Student: The target is a DUF2564 domain-containing protein from Bacillaceae: MTQNSKKPYLQSDSVFTEIENAHLAVESAKKMVAAATMSLDDHAFNHAKQAIKNAKEAIVRAKASGEDPLLLQCEKELADAHHQLSETINHM

The starting design is a 66-residue minibinder: SARRRAVRILTVHLRNNGLFSEDIAAILEEAEADPEMTNEEIIDALMDELGPEHESYRGSIRFILA

The two are predicted to dock like this:
Amino acid sequence: MTQNSKKPYLQSDSVFTEIENAHLAVESAKKMVAAATMSLDDHAFNHAKQAIKNAKEAIVRAKASGEDPLLLQCEKELADAHHQLSETINHM
Amino acid sequence: SARRRAVRILTVHLRNNGLFSEDIAAILEEAEADPEMTNEEIIDALMDELGPEHESYRGSIRFILA
């Protein structure tokens, strides 16, 4: 009694490789941090924090699948974005 | 394309926030398939589906699409 038939829409992001998913999550985090630095709005800061957390988890999952140079780049970009957000918050 | 990239980022963004659904996926597929659909039309369609309780996501969606 397994539910194997699902509409493609509900599984569209599950077809991303773990590395691609991590990369997209890092790109989302970078955009959310940029939005927060421009708006200085509490909602934007919360979205940026959540996006960073989600990207960290995506990187951990991708690393469990194996090593890839893109993951090193993802980690660096995410660390830079996290630092930018922290600097923005600390200098408000 | 820029639209395809934005749709991929937005898919991950919305899924990670628990906002992804069959109807959201359909809107994003339409956005990728129709280059004449404007960013504001995409935003409005997504916000209509998400509802007023998620209005705070409008800005983040707009920023991803830009």

Where do they meet?

Tutor: All structures and binding effects here are predicted by computation, not measured in a laboratory. The site is mostly helical. Binder helix 1 lies against target Phe16, Leu24 and Ser28 and reaches target Asn54, while helix 4 covers target Lys31, Met32, Ala35, His43 and His47. Residues belong to the binder unless I call them the target's, and each variant is compared with the best design so far.

Student: What does S56D do in helix 4?

Tutor: It is expected to enhance affinity, and is kept. Asp56 rests against target His43 just as serine does, so the contacts don't explain the gain. A carboxylate may suit the nearby target histidines, which can donate hydrogen bonds.

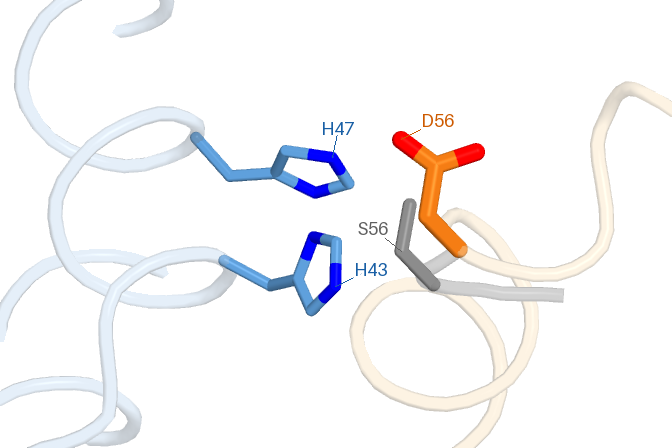
S56D beside target His43 and His47, with the old side chain gray, the new one orange and target residues blue. Throughout, dashed lines are the polar contacts of just the one model drawn; the discussion ignores those that don't recur across predictions.

Student: And N16L/F63A?

Tutor: This variant ranks far better, and both substitutions carry forward. Leu16 keeps asparagine's contact with target Asn54. Phe63 lies across target Lys31, Ala34, Ala35 and Met38, whereas Ala63 only grazes that surface, and Asp56 gains a backbone hydrogen bond to target His47. Removing the ring may let helix 4 settle, though neither substitution is isolated.

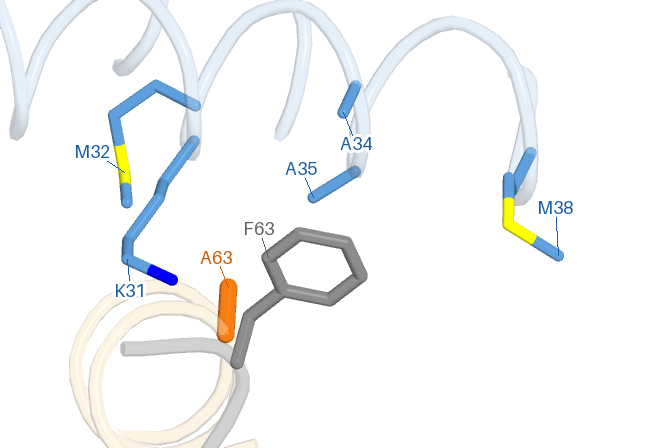
F63A with target Lys31, Met32, Ala34, Ala35 and Met38.

Student: What about N17I/D56E?

Tutor: It ranks worse. Position 17 hardly reaches the target either way. Glu56 still hydrogen-bonds to target His47 but loses the backbone bond, so the longer acid may fit less well, although Ile17 could share the blame.

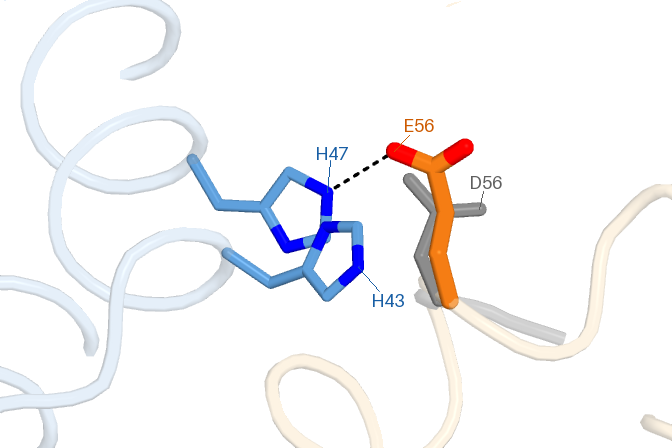
D56E with target His43 and His47.

Student: How does R15Y/A63D fare?

Tutor: Predicted affinity is about the same, so neither is kept. Tyr15 trades arginine's hydrogen bond to the target Asp13 backbone for contact with target Ser14 and Val15, while Asp63 meets target Ala35. Gains and losses may cancel.

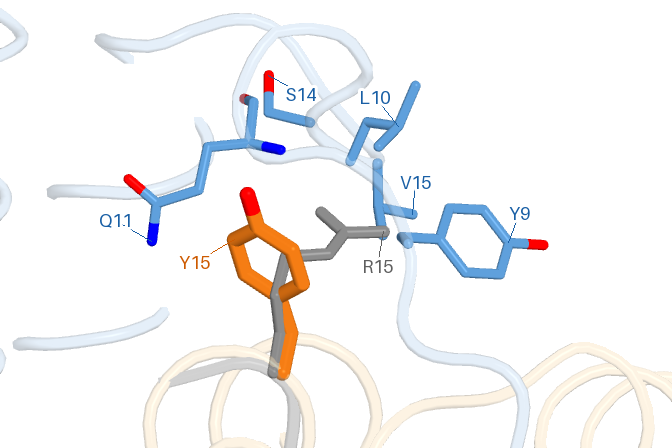
R15Y near target Ser14 and Val15, with the old binder laid onto the new pose.

Student: What happens with A63I alone?

Tutor: It is predicted to destabilize the complex greatly. Ile63 touches target Lys31, Met32 and Ala35 more fully than alanine, but Asp56 loses its contact with target His43 and a hydrogen bond to target His47, and Ile64 leaves target Lys31. Branched bulk here seems to disturb the rest of the helix.

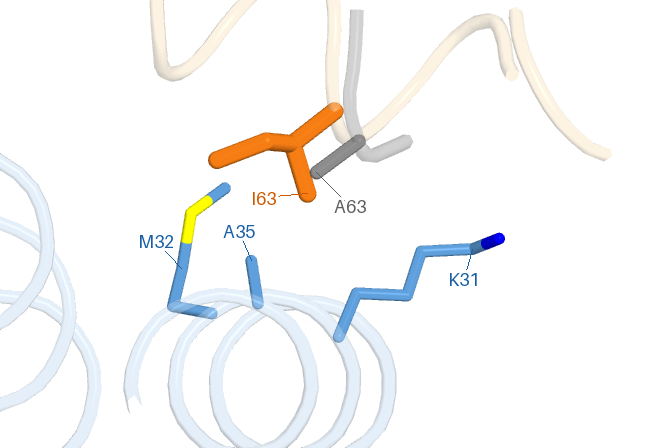
A63I with target Lys31, Met32 and Ala35.

Student: And L14F, in helix 1?

Tutor: The ranking is essentially unchanged. Neither leucine nor phenylalanine makes lasting contact with the target, and Leu14 stays.

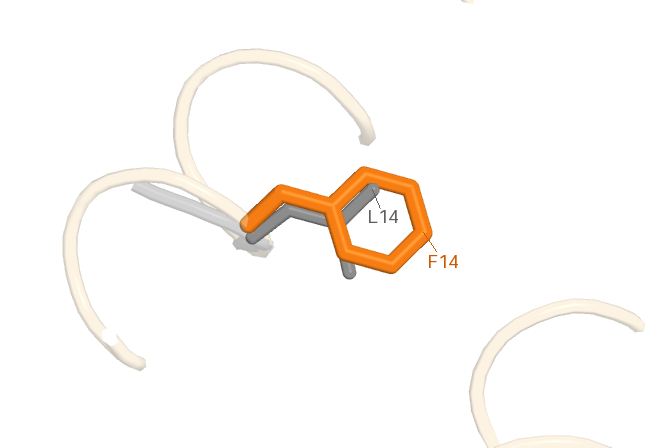
L14F, with no target residue near enough to draw.

Student: What does R15V/S60W give?

Tutor: It is expected to reduce affinity. Val15 gives up arginine's hold on target Asp13. Where Ser60 touches target Met32, Trp60 also reaches target Lys31 and hydrogen-bonds to the target Ser28 backbone. However, the binder shifts, losing the Asp56 backbone bond and the contact of Ile64 with target Met32. The new contacts may not repay that displacement.

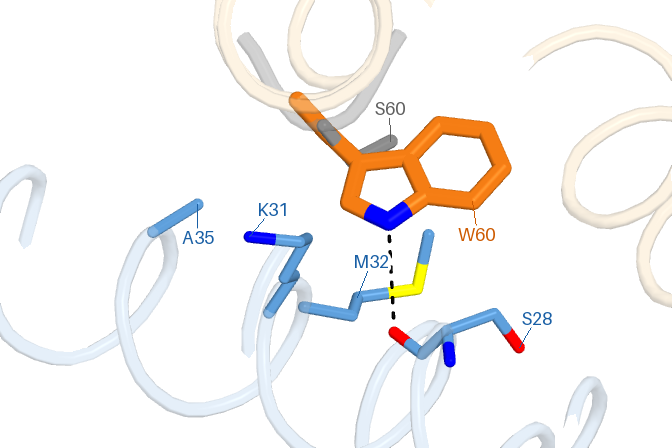
S60W with target Ser28, Lys31, Met32 and Ala35.

Student: How about L16A?

Tutor: It ranks about level, and Leu16 remains. Alanine still touches target Asn54, suggesting that leucine's extra carbons contribute little.

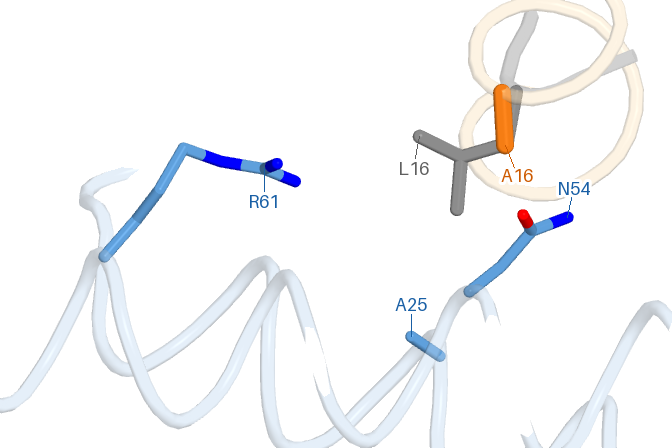
L16A with target Ala25, Asn54 and Arg61.

Student: And I9K/D56S?

Tutor: The pair is predicted to destabilize the complex. Ile9 lies against target Glu27, Ser28 and Lys31; Lys9 forms a salt bridge with that glutamate but brings its positive charge close to the target lysine. Ser56 loses the hydrogen bonds to target His47. Either change could hurt.

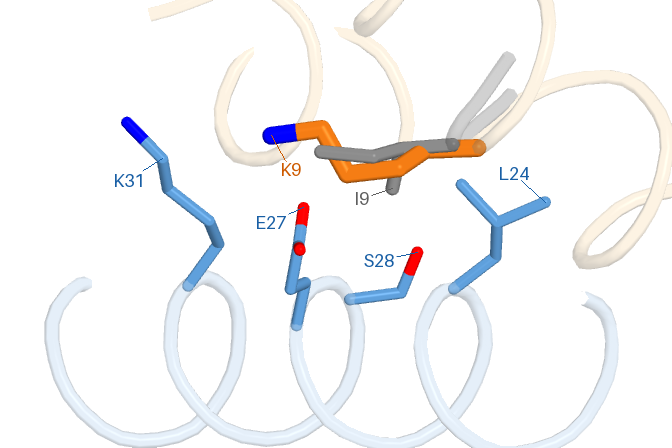
I9K with target Leu24, Glu27, Ser28 and Lys31.

Student: What comes of D56L/S60M?

Tutor: It ranks far worse. The binder cannot be placed reliably, so there are no new contacts to interpret. Leucine cannot make aspartate's side-chain hydrogen bond to target His47, and methionine needs more room than serine, but these are only possible causes.

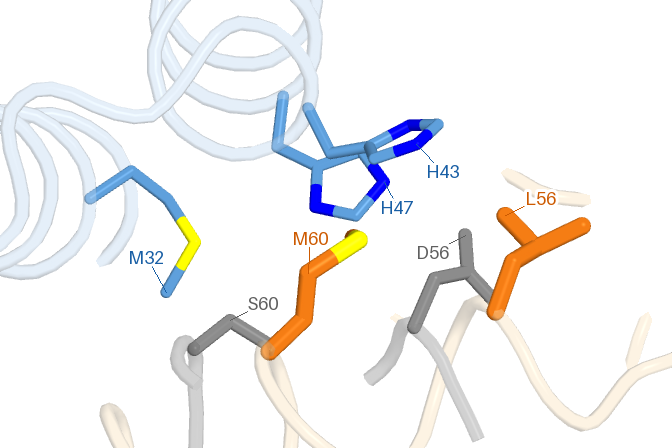
D56L/S60M with target Met32, His43 and His47.

Student: What about R8K/I64V?

Tutor: Little change in affinity is expected, and neither is adopted. Lys8 keeps target Leu24 but loses target Phe16, while Val64 keeps target Lys31 but loses target Met32, which His13 now touches. These conservative changes appear tolerated together.

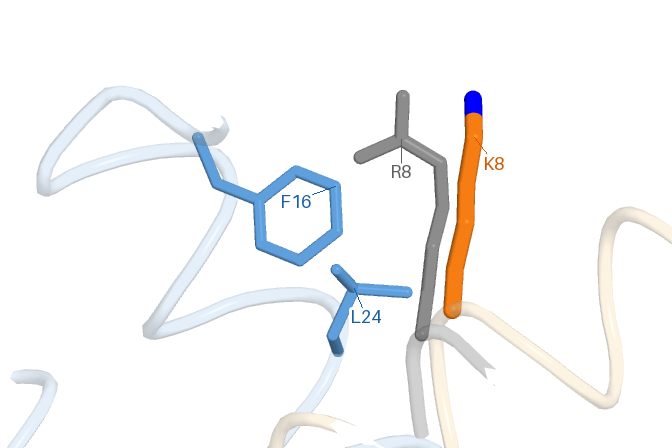
R8K with target Phe16 and Leu24.

Student: And R15L/D56Q?

Tutor: This one is expected to reduce affinity. Leu15 touches target Leu10 in place of target Asp13. Gln56 rests on target His47 without aspartate's hydrogen bonds or its contact with target His43. The lost polar contacts at either position could be responsible.

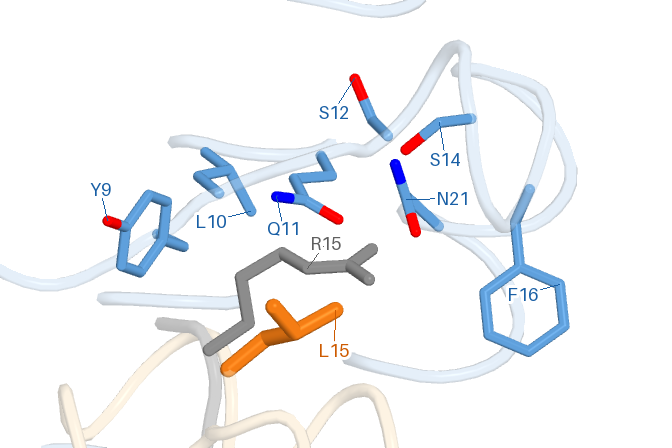
R15L near target Leu10, Ser14 and Phe16.

Student: How does R15P/N17L compare?

Tutor: It is predicted to destabilize the complex severely. Leu17 settles against target Gln50, but Pro15 loses target Asp13, and Asp56 no longer hydrogen-bonds to target His47. Proline lacks the backbone NH that helices rely on, so it may distort helix 1.

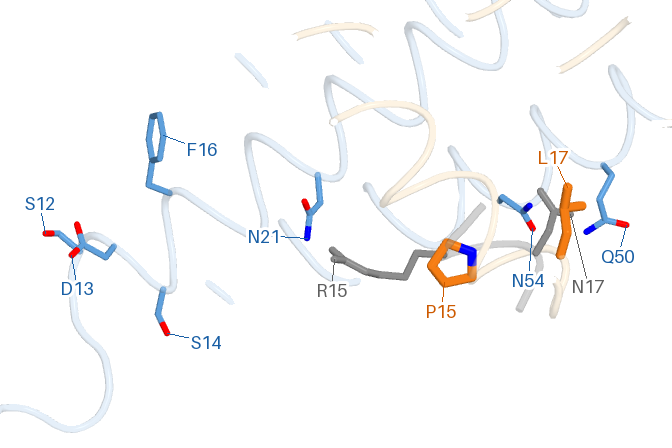
R15P/N17L near target Asp13, Gln50 and Asn54.

Student: What does Y57H/S60Y do?

Tutor: It ranks much worse. His57 keeps tyrosine's contact with target His47, and Tyr60 now touches that histidine as well as target Met32, yet the Asp56 backbone bond disappears. A ring at 60 may crowd the site, or His57 may replace tyrosine poorly.

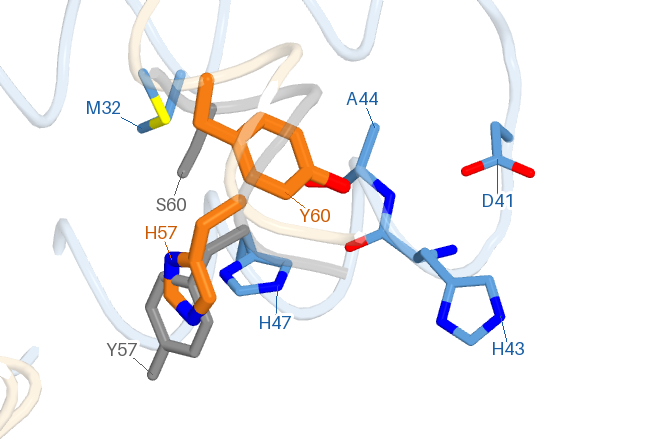
Y57H/S60Y near target Met32, His43 and His47.

Student: And A26S, in helix 2?

Tutor: Predicted stability hardly moves, so Ala26 stays. Neither side chain engages the target in a sustained way.

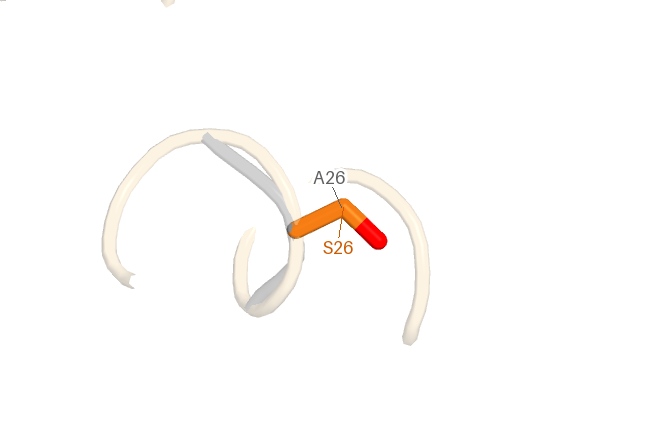
A26S, with no target residue close enough to show.

Student: What about T11R/D56S?

Tutor: The variant ranks worse. Arg11 loses threonine's contact with target Phe16, whereas Ser56 here retains aspartate's contacts with target His43 and His47. The loss at 11 may matter, but so may the missing charge at 56, since S56D alone ranks better.

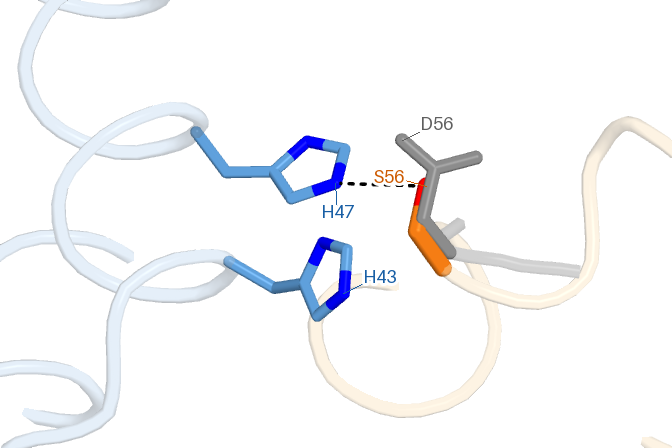
D56S with target His43 and His47.

Student: How does R5S/S60V fare?

Tutor: It is predicted to stabilize the complex, and both substitutions are kept. Arg5 only brushes the target, and Ser5 has no lasting contact. Val60 spans target Met32 and His47, and His13 gains packing against target Ser28 and Met32. A compact nonpolar group may fill this space well, though Ser5 could contribute. The Asp56 backbone bond is lost here too, so it seems dispensable.

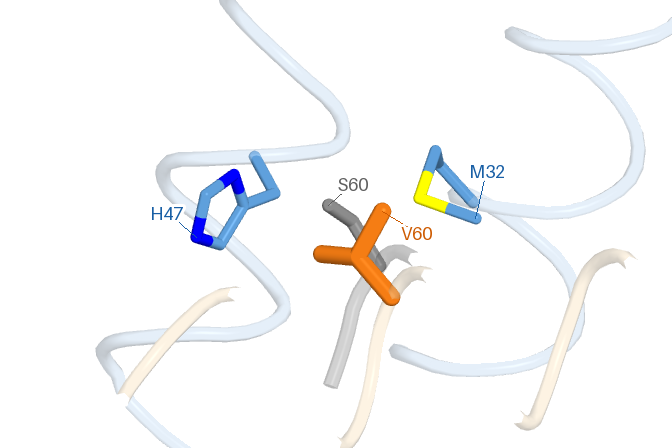
S60V with target Met32 and His47.

Student: And I9E/D56A?

Tutor: It is expected to reduce affinity sharply, and no trustworthy binding arrangement emerges. Glu9 would put a negative charge near target Glu27, while Ala56 has no side-chain group to hydrogen-bond with target His47. Both are plausible costs.

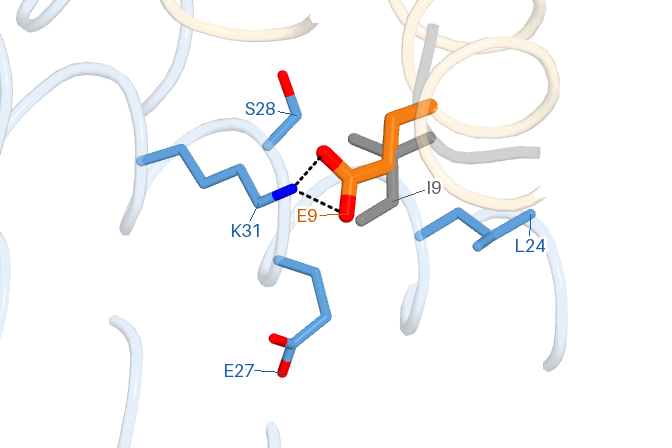
I9E with target Leu24, Glu27, Ser28 and Lys31.

Student: What happens with N17S/Y57L?

Tutor: It ranks far worse. Ser17 loses faint contacts with target Gln50 and Asn54, Leu57 still touches target His47, and His13 packs less against target Ser28. These small differences don't explain so large a drop, though tyrosine's ring may suit the target histidine better.

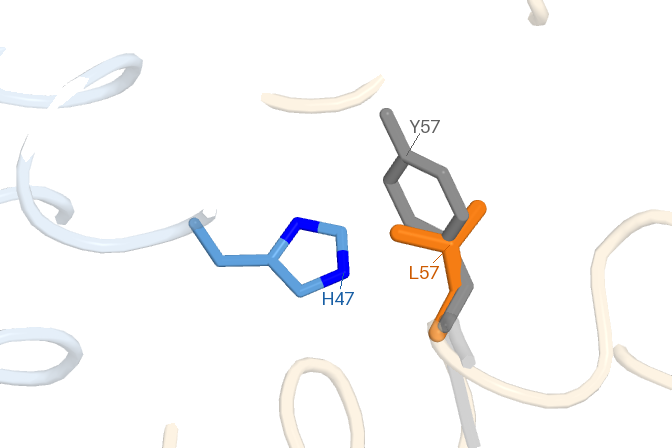
Y57L with target His47.

Student: Which design is best overall?

Tutor: The one carrying R5S/N16L/S56D/S60V/F63A, which ranks far better than the start and has a confidently predicted interface: SARRSAVRILTVHLRLNGLFSEDIAAILEEAEADPEMTNEEIIDALMDELGPEHEDYRGVIRAILA

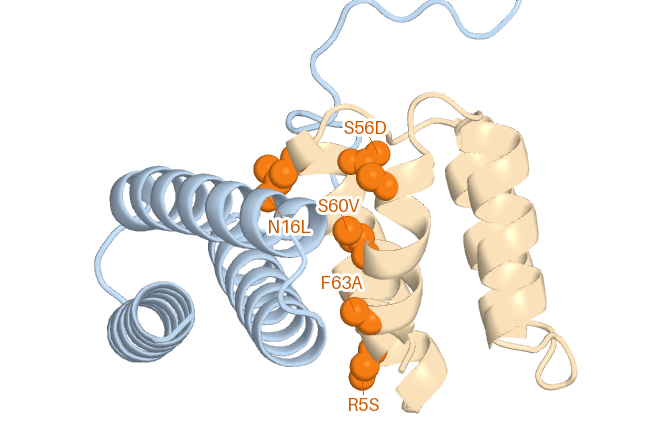
The final complex, with the target pale blue, the binder pale orange and side chains that differ from the start as orange spheres.

Student: So what does this target want from a binder?

Tutor: The predictions favor two closely fitting helices. In helix 1, Arg8, Thr11 and Val12 gather around target Phe16, uncharged Ile9 lies against target Glu27 and Lys31, and His13 hydrogen-bonds to target Ser28. Leucine or alanine serves at 16, beside target Asn54. In helix 4, they favor a short acid at 56 by target His43 and His47, tyrosine at 57, compact valine at 60 and small alanine at 63, with Ile64 covering target Lys31 and Met32.

They disfavor isoleucine at 63 most clearly. Charges at 9, proline at 15, large side chains at 60 and replacements for Asp56 or Tyr57 also look best avoided, although that evidence comes mostly from paired substitutions. Added contact at one position seems to help only when the rest of the interface can accommodate it.